# Mutating a minibinder against a DUF4468 domain-containing protein

The target is a DUF4468 domain-containing protein from unclassified Bacteroidota.

Target sequence: MKKLLMLSIALLIASTGFSQKIKLISGSLSSVKGEDVLEIQFTYDNMRVGKMTEEDYVRDKRAEADKKDGDGGDRWHNAWLADRDNRFEPKFIELFNKYAAKADIIVDQYREDTKYIMVVNTYFIEPGFNVGISSKPAFVNMKISFVERSNPDRPVAVFDIIQARGSTAFDLGHRVQESYALAGKKFGAAMKKFLK

Starting binder: MIVKNPDKKSSVTYDGKEYPLEDRITFPDGIVVEFKADGKTYNLTATYLERKDGKKTLKSITVKNANIPEIVLYKDGKEIARKRRRR

A model of the two together, with the target as the first chain:
Amino acid sequence: MKKLLMLSIALLIASTGFSQKIKLISGSLSSVKGEDVLEIQFTYDNMRVGKMTEEDYVRDKRAEADKKDGDGGDRWHNAWLADRDNRFEPKFIELFNKYAAKADIIVDQYREDTKYIMVVNTYFIEPGFNVGISSKPAFVNMKISFVERSNPDRPVAVFDIIQARGSTAFDLGHRVQESYALAGKKFGAAMKKFLK
Amino acid sequence: MIVKNPDKKSSVTYDGKEYPLEDRITFPDGIVVEFKADGKTYNLTATYLERKDGKKTLKSITVKNANIPEIVLYKDGKEIARKRRRR
Repeated sequence: MKKLLMLSIALLIASTGFSQKIKLISGSLSSVKGEDVLEIQFTYDNMRVGKMTEEDYVRDKRAEADKKDGDGGDRWHNAWLADRDNRFEPKFIELFNKYAAKADIIVDQYREDTKYIMVVNTYFIEPGFNVGISSKPAFVNMKISFVERSNPDRPVAVFDIIQARGSTAFDLGHRVQESYALAGKKFGAAMKKFLK
Repeated sequence: MIVKNPDKKSSVTYDGKEYPLEDRITFPDGIVVEFKADGKTYNLTATYLERKDGKKTLKSITVKNANIPEIVLYKDGKEIARKRRRR
């Protein structure tokens, strides 16, 4: 009986190793109904990149870039951080707003006038690769928390976004940018269901 | 508020049209925008949902290469959005 029930629950959650999944971890969006706009915030704390911590990944990539050019590591590191503001976050927002508008809701950054905040934590990046004859797409995993601005330590809802697939482009930033696009698209499209 | 052009060409885009950068613009659909300047150059986009005749449309105003960290939108004299980029 318990084994059959546990197996049924696992099947309902779907296979974690294949396509992007959206999983409700806790709470609900019932209190968010009627809001037109949420502030969105992005965080990257305690993030892993492939099989490494972000710190180790950055160290290795900086070292690799320094071999090509004396300040290549600094340039690579600055681009790695700048991609968040210039590529990743805007792409998530663009696609989320396109697909969540039918549910009467949008997100925007730097909006201190909203009652609720959508916090997108990226906790895992698969950077992928492309060497011409061989490639691997990027993907990201995200925890999305909805918090009331007046009570930020107690989310009203928490979701897990698993394996949002990116591109196989030569450029790392593009590969990951497209992961954020897919995550935004799929989560935005799901908002109508979650706001019931 | 005084809006000054930065070293690069500033631009304001709304509803597919380009406008000269001024500290306050009244658009043809009745939306009014105010820009608040400081000393840095930004690219900002403010987005809102327009509700008209039962239809919802995403609309946005984009300001490029301007010393404007804050955008405020009004409709019929009422503030409908305020965006302020933190330093």

All structures and outcomes here come from computer predictions, not from measurements.

## Ala46 to Asn, Arg84 to Met

The binder's Ala46 grazes target Asp108, and its Arg84 makes a backbone-to-backbone hydrogen bond with target Tyr110. Given both mutations, the binder is predicted to bind worse, so the starting design remains the running best. The variant has no reliable docking position. Met can make the same backbone bond as Arg, so the old contacts offer no clear explanation.

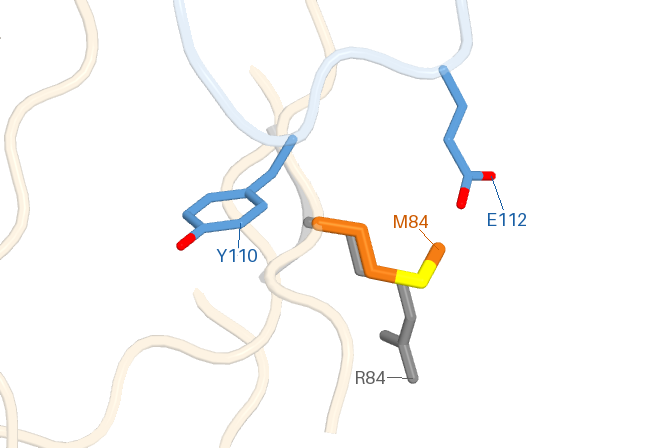
Arg84 to Met near target Tyr110 and Glu112, with the old side chain gray, the new one orange and target residues blue. Each close-up shows one of several predicted models, with close polar atoms joined by dashes; the discussion ignores those that don't recur across predictions.

## Thr47 to Pro, Tyr48 to Val

On binder strand 5, Thr47 rests against target Ile106, which Tyr48 only brushes. Modeling suggests that the binder gains affinity with this pair, and it becomes the running best.

Pro47 reaches both Ile106 and Asp108, while Val48 makes no lasting contact. Binder Arg82 adds a backbone hydrogen bond to target Asp113, and binder Lys83 now leans on target Arg111. Proline's nonpolar ring may suit Ile106, though either mutation could be responsible.

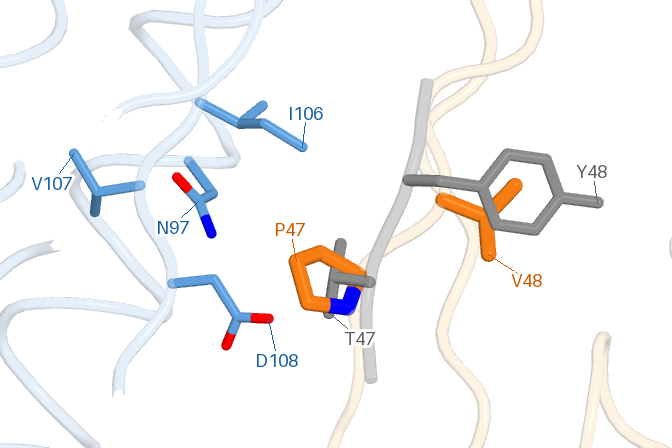
Thr47 to Pro and Tyr48 to Val beside target Asn97, Ile106, Val107 and Asp108.

## Ala46 to Asp, Pro47 to Ser

Binder Ala46 lies at the edge of target Asp108, and Pro47 contacts Ile106 and Asp108. This variant is expected to bind far more weakly than the running best and is dropped. No dependable complex emerges. Asp46 may repel Asp108, and Ser offers Ile106 little nonpolar surface.

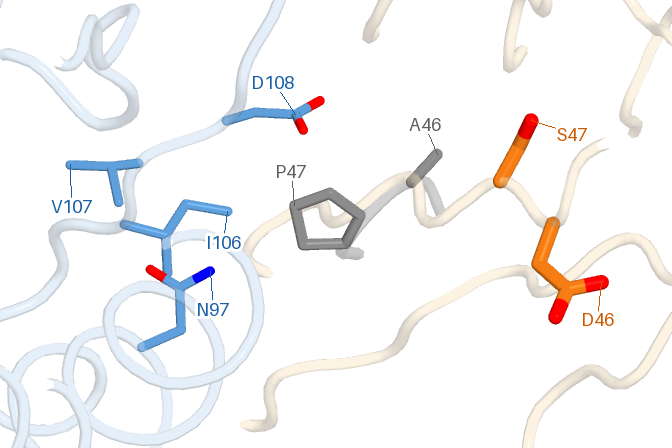
Ala46 to Asp and Pro47 to Ser, overlaid on the earlier pose near target Ile106 and Asp108.

## Leu49 to Lys, Leu58 to Phe

Binder Leu49 sits against target Asp104 and Ile106, and Leu58 against the helix residue Asn97. With these replacements, the binder is predicted to bind much worse, so neither is kept. Its placement becomes uncertain. A charge beside Ile106 could be costly, as could a bulky ring against the helix.

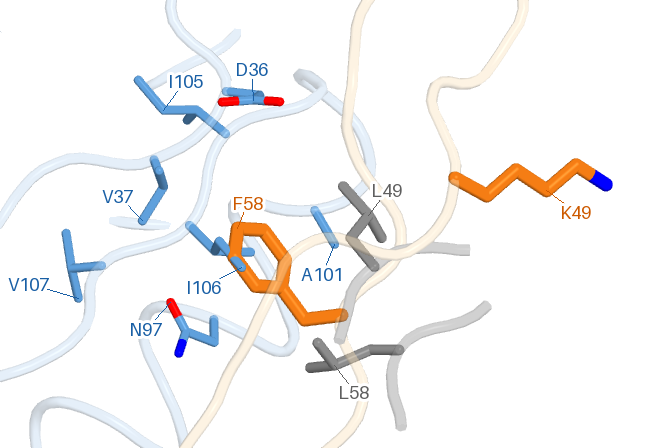
Leu49 to Lys and Leu58 to Phe, overlaid on the earlier pose near target Asn97, Ala101 and Ile106.

## Leu49 to Ala, Lys56 to Leu, Arg85 to Phe

Binder Leu49 contacts target Asp104 and Ile106. Lys56 forms a salt bridge with Asp104 and a hydrogen bond to the backbone of target Lys102, while Arg85 lies against target Tyr110. Modeling suggests a loss of affinity, and the running best stands.

Ala49 keeps only Ile106, and Phe85 stays on Tyr110. Leu56 meets target Asp36, Asp104 and Ile105 and makes a backbone hydrogen bond to Asp104. The new contacts may not make up for a smaller side chain at 49 and the lost salt bridge.

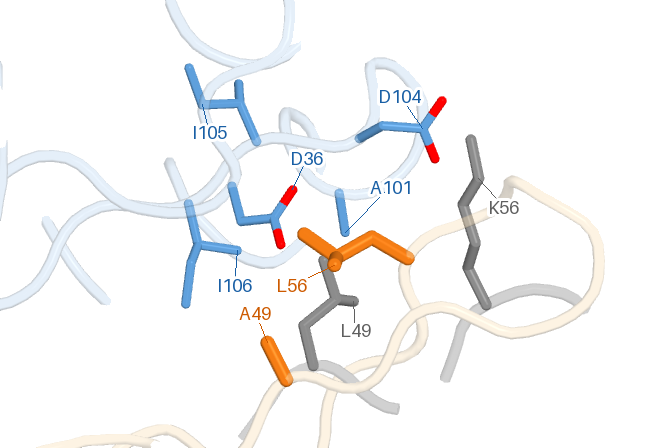
Leu49 to Ala and Lys56 to Leu near target Asp36, Asp104 and Ile106, with the old binder overlaid on the new pose.

## Thr26 to Glu, Thr45 to Val, Lys83 to Ser

Binder Thr26 has no stable contact, and Thr45 just reaches target Asp108. Lys83 forms a salt bridge with Asp108 and lies along Tyr110 and Arg111. The variant is expected to show far weaker binding and is discarded. It cannot be placed with confidence. Shortening the well-connected Lys83 is a plausible cause, but it is not tested alone.

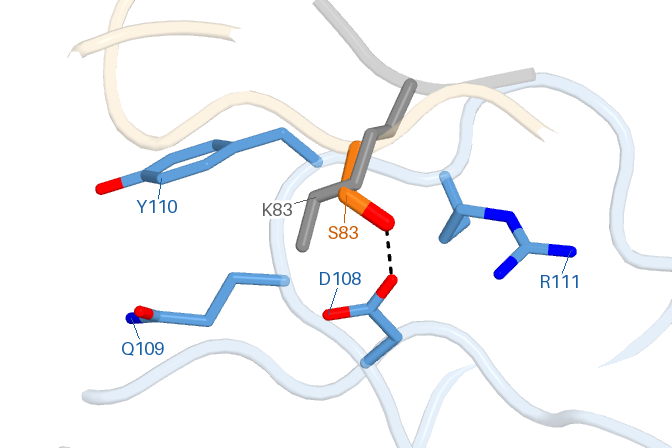
Lys83 to Ser beside target Asp108, Gln109, Tyr110 and Arg111.

## Pro47 to Phe

Binder Pro47 contacts target Ile106 and Asp108. If the binder is given Phe here, it is predicted to bind better, and this becomes the running best.

Phe47 trades Ile106 for Ile93 on a target helix and adds a backbone hydrogen bond to Asp108. The larger ring probably helps by reaching more hydrophobic surface, and Phe also has the backbone NH that proline lacks. Binder Leu49 picks up target Ile105. The predicted gain comes even though binder Arg51 lets go of target Asp104 and Lys56 loses its bond to target Lys102.

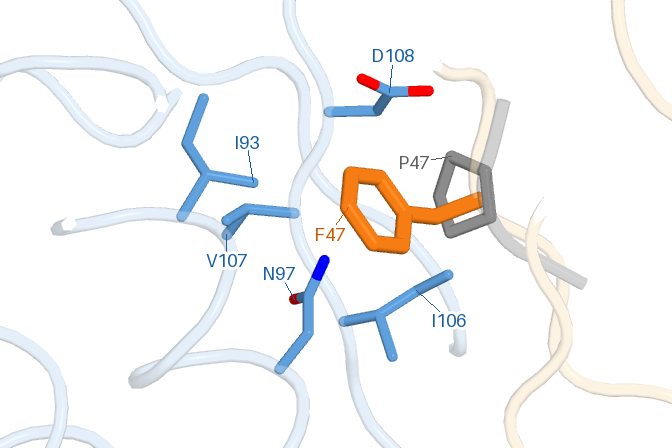
Pro47 to Phe among target Ile93, Asn97, Ile106, Val107 and Asp108.

## Ala81 to Tyr

Ala81, on binder strand 8, lightly touches target Arg111 and Asp113. Modeling suggests a large loss of affinity with Tyr, which is not kept. No trustworthy binding mode appears. A light contact need not mean spare room, and the ring may crowd this target loop or the binder itself.

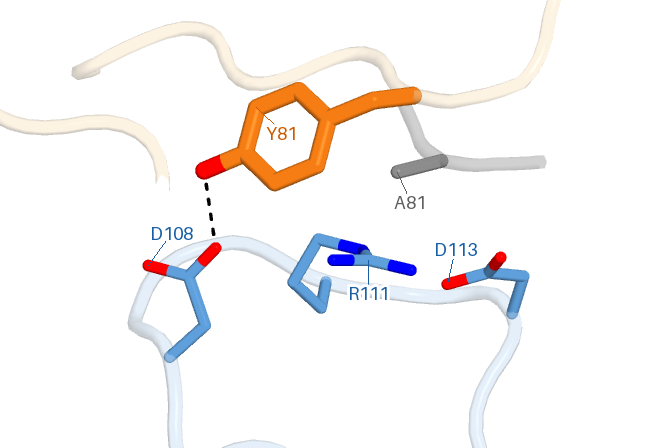
Ala81 to Tyr near target Asp108, Arg111 and Asp113.

## Lys56 to Ser, Arg84 to Gln

Binder Lys56 rests on target Asp104, and Arg84 pairs its backbone with target Tyr110. This variant is expected to bind more weakly than the running best, which stays in place.

Ser56 hydrogen-bonds to Asp104, but Gln84 only skims Tyr110, and binder Arg85 loses its salt bridge to target Asp85. The Arg84 side chain may help position this stretch, although the mutation at 56 could also contribute.

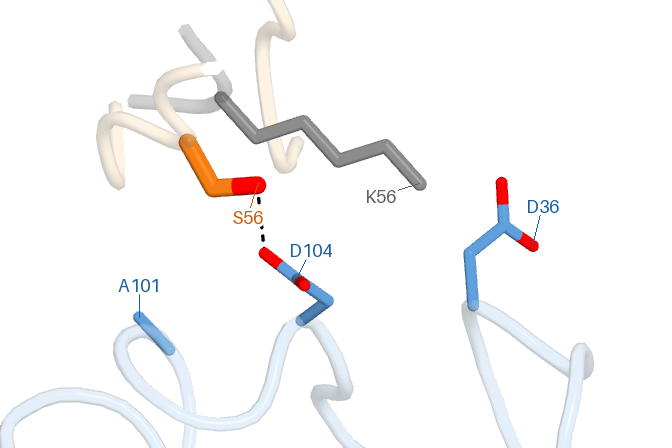
Lys56 to Ser near target Asp36, Ala101 and Asp104.

## Phe47 to Thr, Ala81 to Arg, Arg86 to His

Binder Phe47 contacts target Ile93 and Asp108, Ala81 brushes Arg111 and Asp113, and Arg86 forms a salt bridge with Glu112. With all three replaced, the binder is predicted to bind far worse, and the set is dropped. The complex is poorly defined. Losing the ring, adding bulk at 81 and weakening the charge at 86 could each hurt.

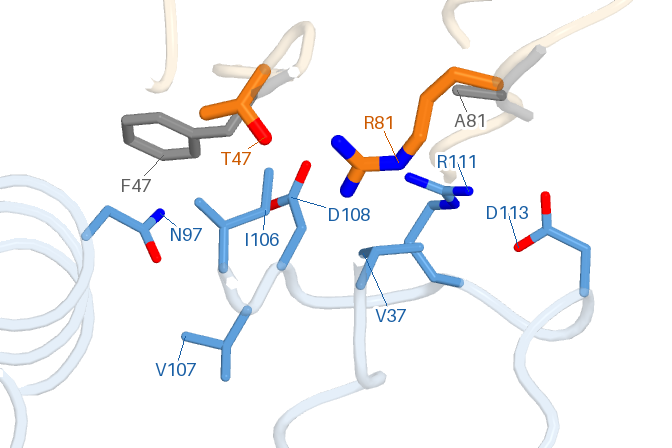
Phe47 to Thr and Ala81 to Arg, overlaid on the earlier pose near target Ile106, Asp108, Arg111 and Asp113.

## Leu49 to Phe, Leu58 to Ile

Binder Leu49 nestles among target Ala101, Asp104, Ile105 and Ile106, while Leu58 meets Asn97. Modeling suggests that affinity falls sharply, so both leucines stay. The variant finds no convincing position on the target. Both replacements are hydrophobic, which suggests that shape matters at one or both sites.

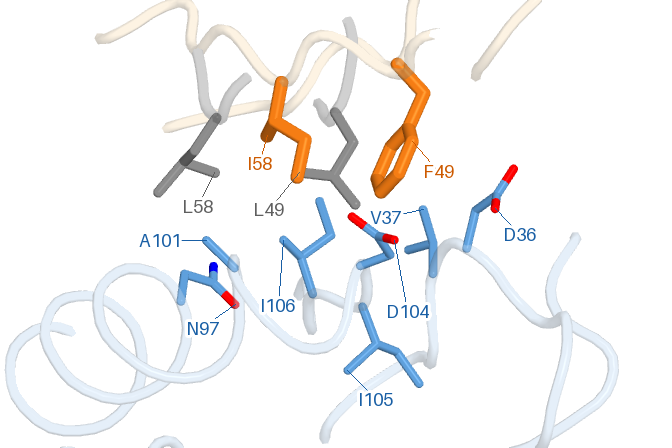
Leu49 to Phe and Leu58 to Ile near target Asn97, Ala101, Asp104, Ile105 and Ile106.

## Lys56 to Ala, Arg82 to Ala

Binder Lys56 lies against target Asp104, and Arg82 makes a backbone hydrogen bond to target Arg111. The variant is expected to bind on par with the running best and does not replace it.

Ala82 keeps the backbone bond, which needs no long side chain. Ala56 hardly reaches Asp104, but binder Arg51 regains its salt bridge and hydrogen bond there, perhaps compensating.

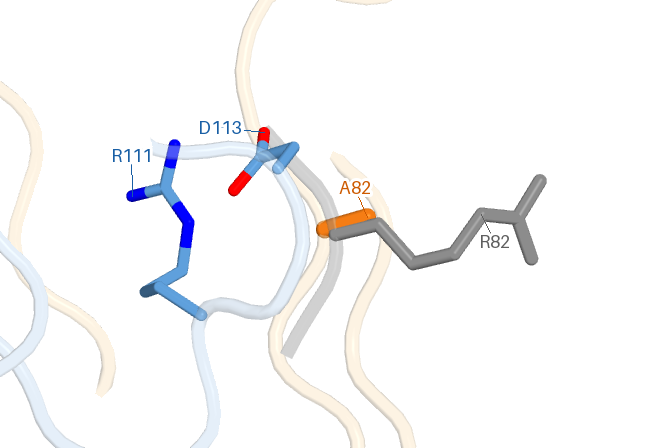
Arg82 to Ala beside target Arg111 and Asp113.

## Leu58 to Met, Lys83 to Ser

Binder Leu58 contacts target Asn97, while Lys83 touches Tyr110 and forms a salt bridge with Asp108. Given these mutations, the binder is predicted to bind much worse, so they are discarded.

Met58 keeps Asn97 and adds Ile106. Ser83 hydrogen-bonds to the backbone of target Gln109 but gives up both old partners. Lost cover on Tyr110 may outweigh the added contacts, though Met58 cannot be ruled out.

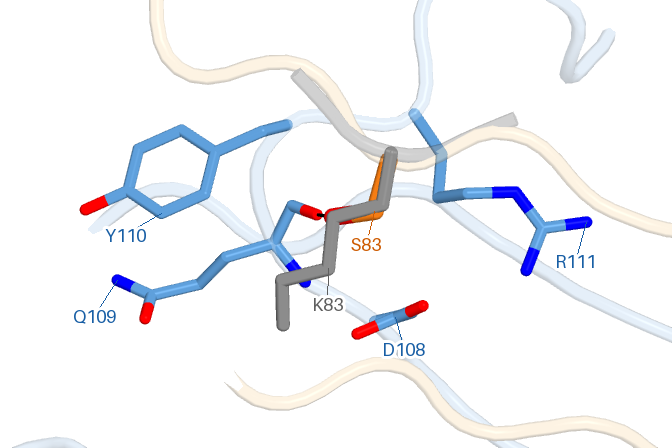
Lys83 to Ser alongside target Asp108, Gln109, Tyr110 and Arg111.

## Ala46 to Val

Binder Ala46 makes only glancing contact with target Asp108. Modeling suggests that the binder retains its affinity with Val, and the running best is unchanged. Val46 skims Asp108 and Arg111, and binder Phe47 adds a backbone hydrogen bond to Arg111. A slightly larger nonpolar group seems to fit without contributing much.

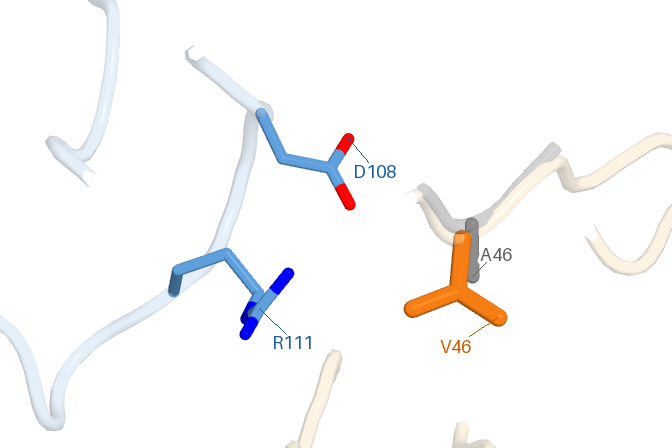
Ala46 to Val near target Asp108 and Arg111.

## Arg82 to Glu

Binder Arg82 holds target Arg111 through a backbone hydrogen bond. The Glu variant is expected to bind more weakly and is not kept. Glu82 loses the bond and only brushes Tyr110, Arg111 and Asp113. Since Ala was tolerated here alongside Lys56 to Ala, the likely problem is a negative charge near target Asp113.

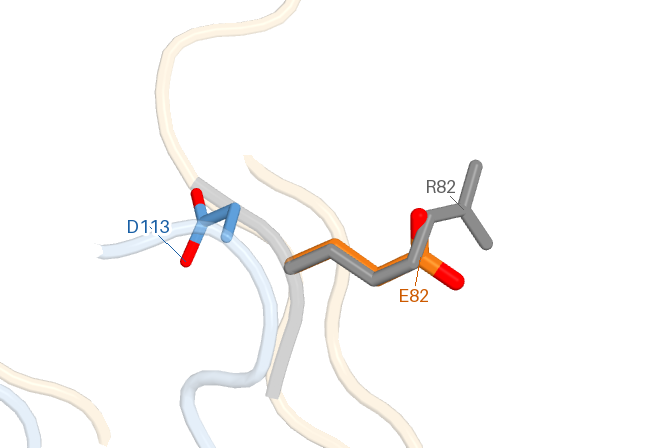
Arg82 to Glu near target Asp113.

## Lys83 to Glu

Binder Lys83 lies against target Tyr110 and pairs with the charge of Asp108. If the binder is given Glu here, it is predicted to bind far worse, so Lys stays.

The binder shifts, leaving Glu83 in faint contact with target Pro90 and Tyr110. Binder Phe47 loses Asp108, and Leu58 moves from target Asn97 to Ala101. Repulsion from Asp108 probably disturbs the whole arrangement.

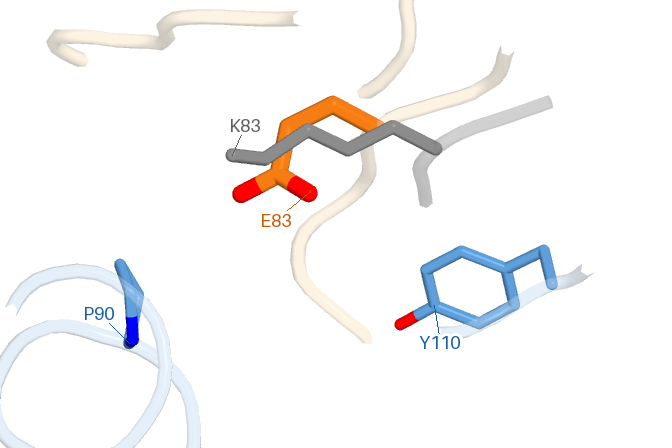
Lys83 to Glu near target Pro90 and Tyr110, with the old binder overlaid on the new pose.

## Leu49 to Gln, Arg86 to Tyr

Binder Leu49 touches target Ala101, Asp104, Ile105 and Ile106, and Arg86 forms a salt bridge with target Glu112. Modeling suggests a steep drop in affinity, and the pair is set aside. No reliable complex forms. Gln brings a polar amide to a largely nonpolar patch, and Tyr cannot make the salt bridge, so either may be at fault.

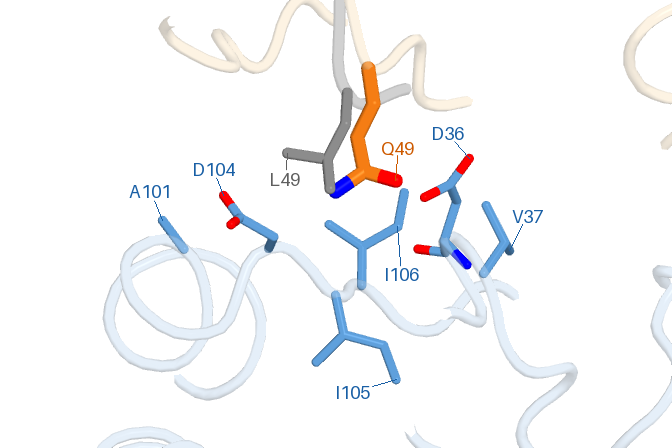
Leu49 to Gln among target Asp36, Val37, Ala101, Asp104, Ile105 and Ile106.

## Ile31 to Thr, Asp38 to Glu, Lys83 to Val

Binder Ile31 and Asp38 make no lasting target contact, while Lys83 engages target Asp108 and Tyr110. This variant is expected to bind more strongly and becomes the running best.

Thr31 and Glu38 stay off the interface. Val83 gives up the salt bridge and sits against Tyr110 and Arg111. Binder Asn43 gains a hydrogen bond to target Asn86, Leu44 meets Tyr110, and Phe47 adds a backbone bond to Arg111, while Arg82 loses its own. Valine favors strands and may cover Tyr110 in a way that Ser and Glu cannot, though the other two mutations could contribute.

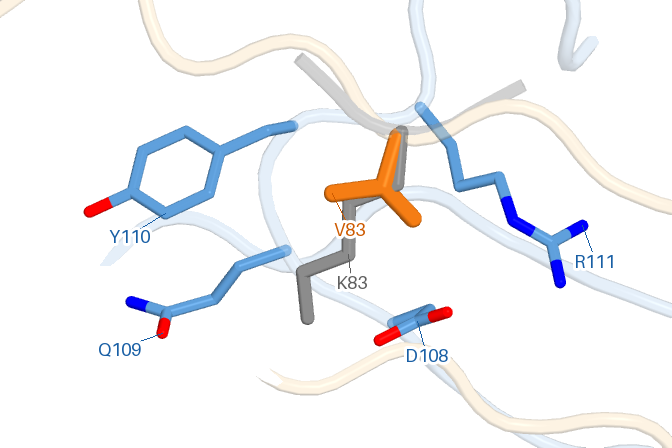
Lys83 to Val beside target Asp108, Gln109, Tyr110 and Arg111.

## What this target wants from a binder

That last variant is the best overall, with a confidently modeled interface and far stronger predicted binding than the start. It carries Ile31 to Thr, Asp38 to Glu, Thr47 to Phe, Tyr48 to Val and Lys83 to Val.

Final binder: MIVKNPDKKSSVTYDGKEYPLEDRITFPDGTVVEFKAEGKTYNLTAFVLERKDGKKTLKSITVKNANIPEIVLYKDGKEIARVRRRR

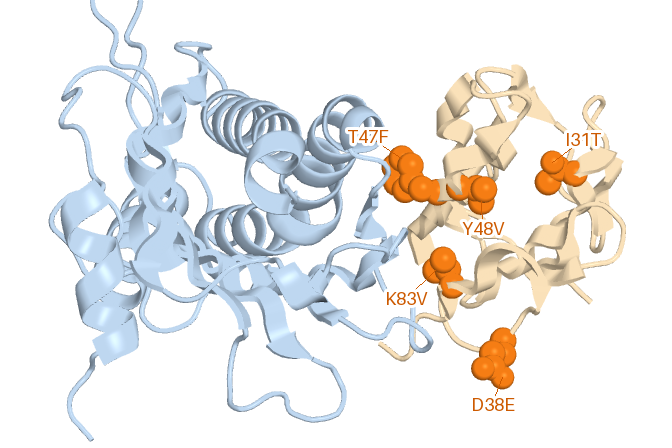
The final complex, with the target pale blue, the binder pale orange and side chains that differ from the start as orange spheres.

The predictions favor a hydrophobic center. The best-supported choice is Phe at binder position 47, reaching target Ile93 while its backbone bonds to Asp108 and Arg111. They also favor Leu49 against target Ala101 and Ile106, and Leu58 against Asn97. Every variant replacing either leucine fares worse, though always with other mutations present.

Around target Tyr110, the favored binder has Leu44, a side chain with nonpolar surface at 83 (Val or Lys), and Arg84 pairing backbones. Positive binder residues meet the surrounding acids: Arg51 and Lys56 at target Asp104, Arg85 at target Asp85, and Arg86 at target Glu112. Of these, Lys56 appears replaceable.

The predictions favor keeping binder position 81 small and 46 small and nonpolar. They disfavor Glu at 82 or 83, near target Asp113 and Asp108, and, less certainly, Ser at 83.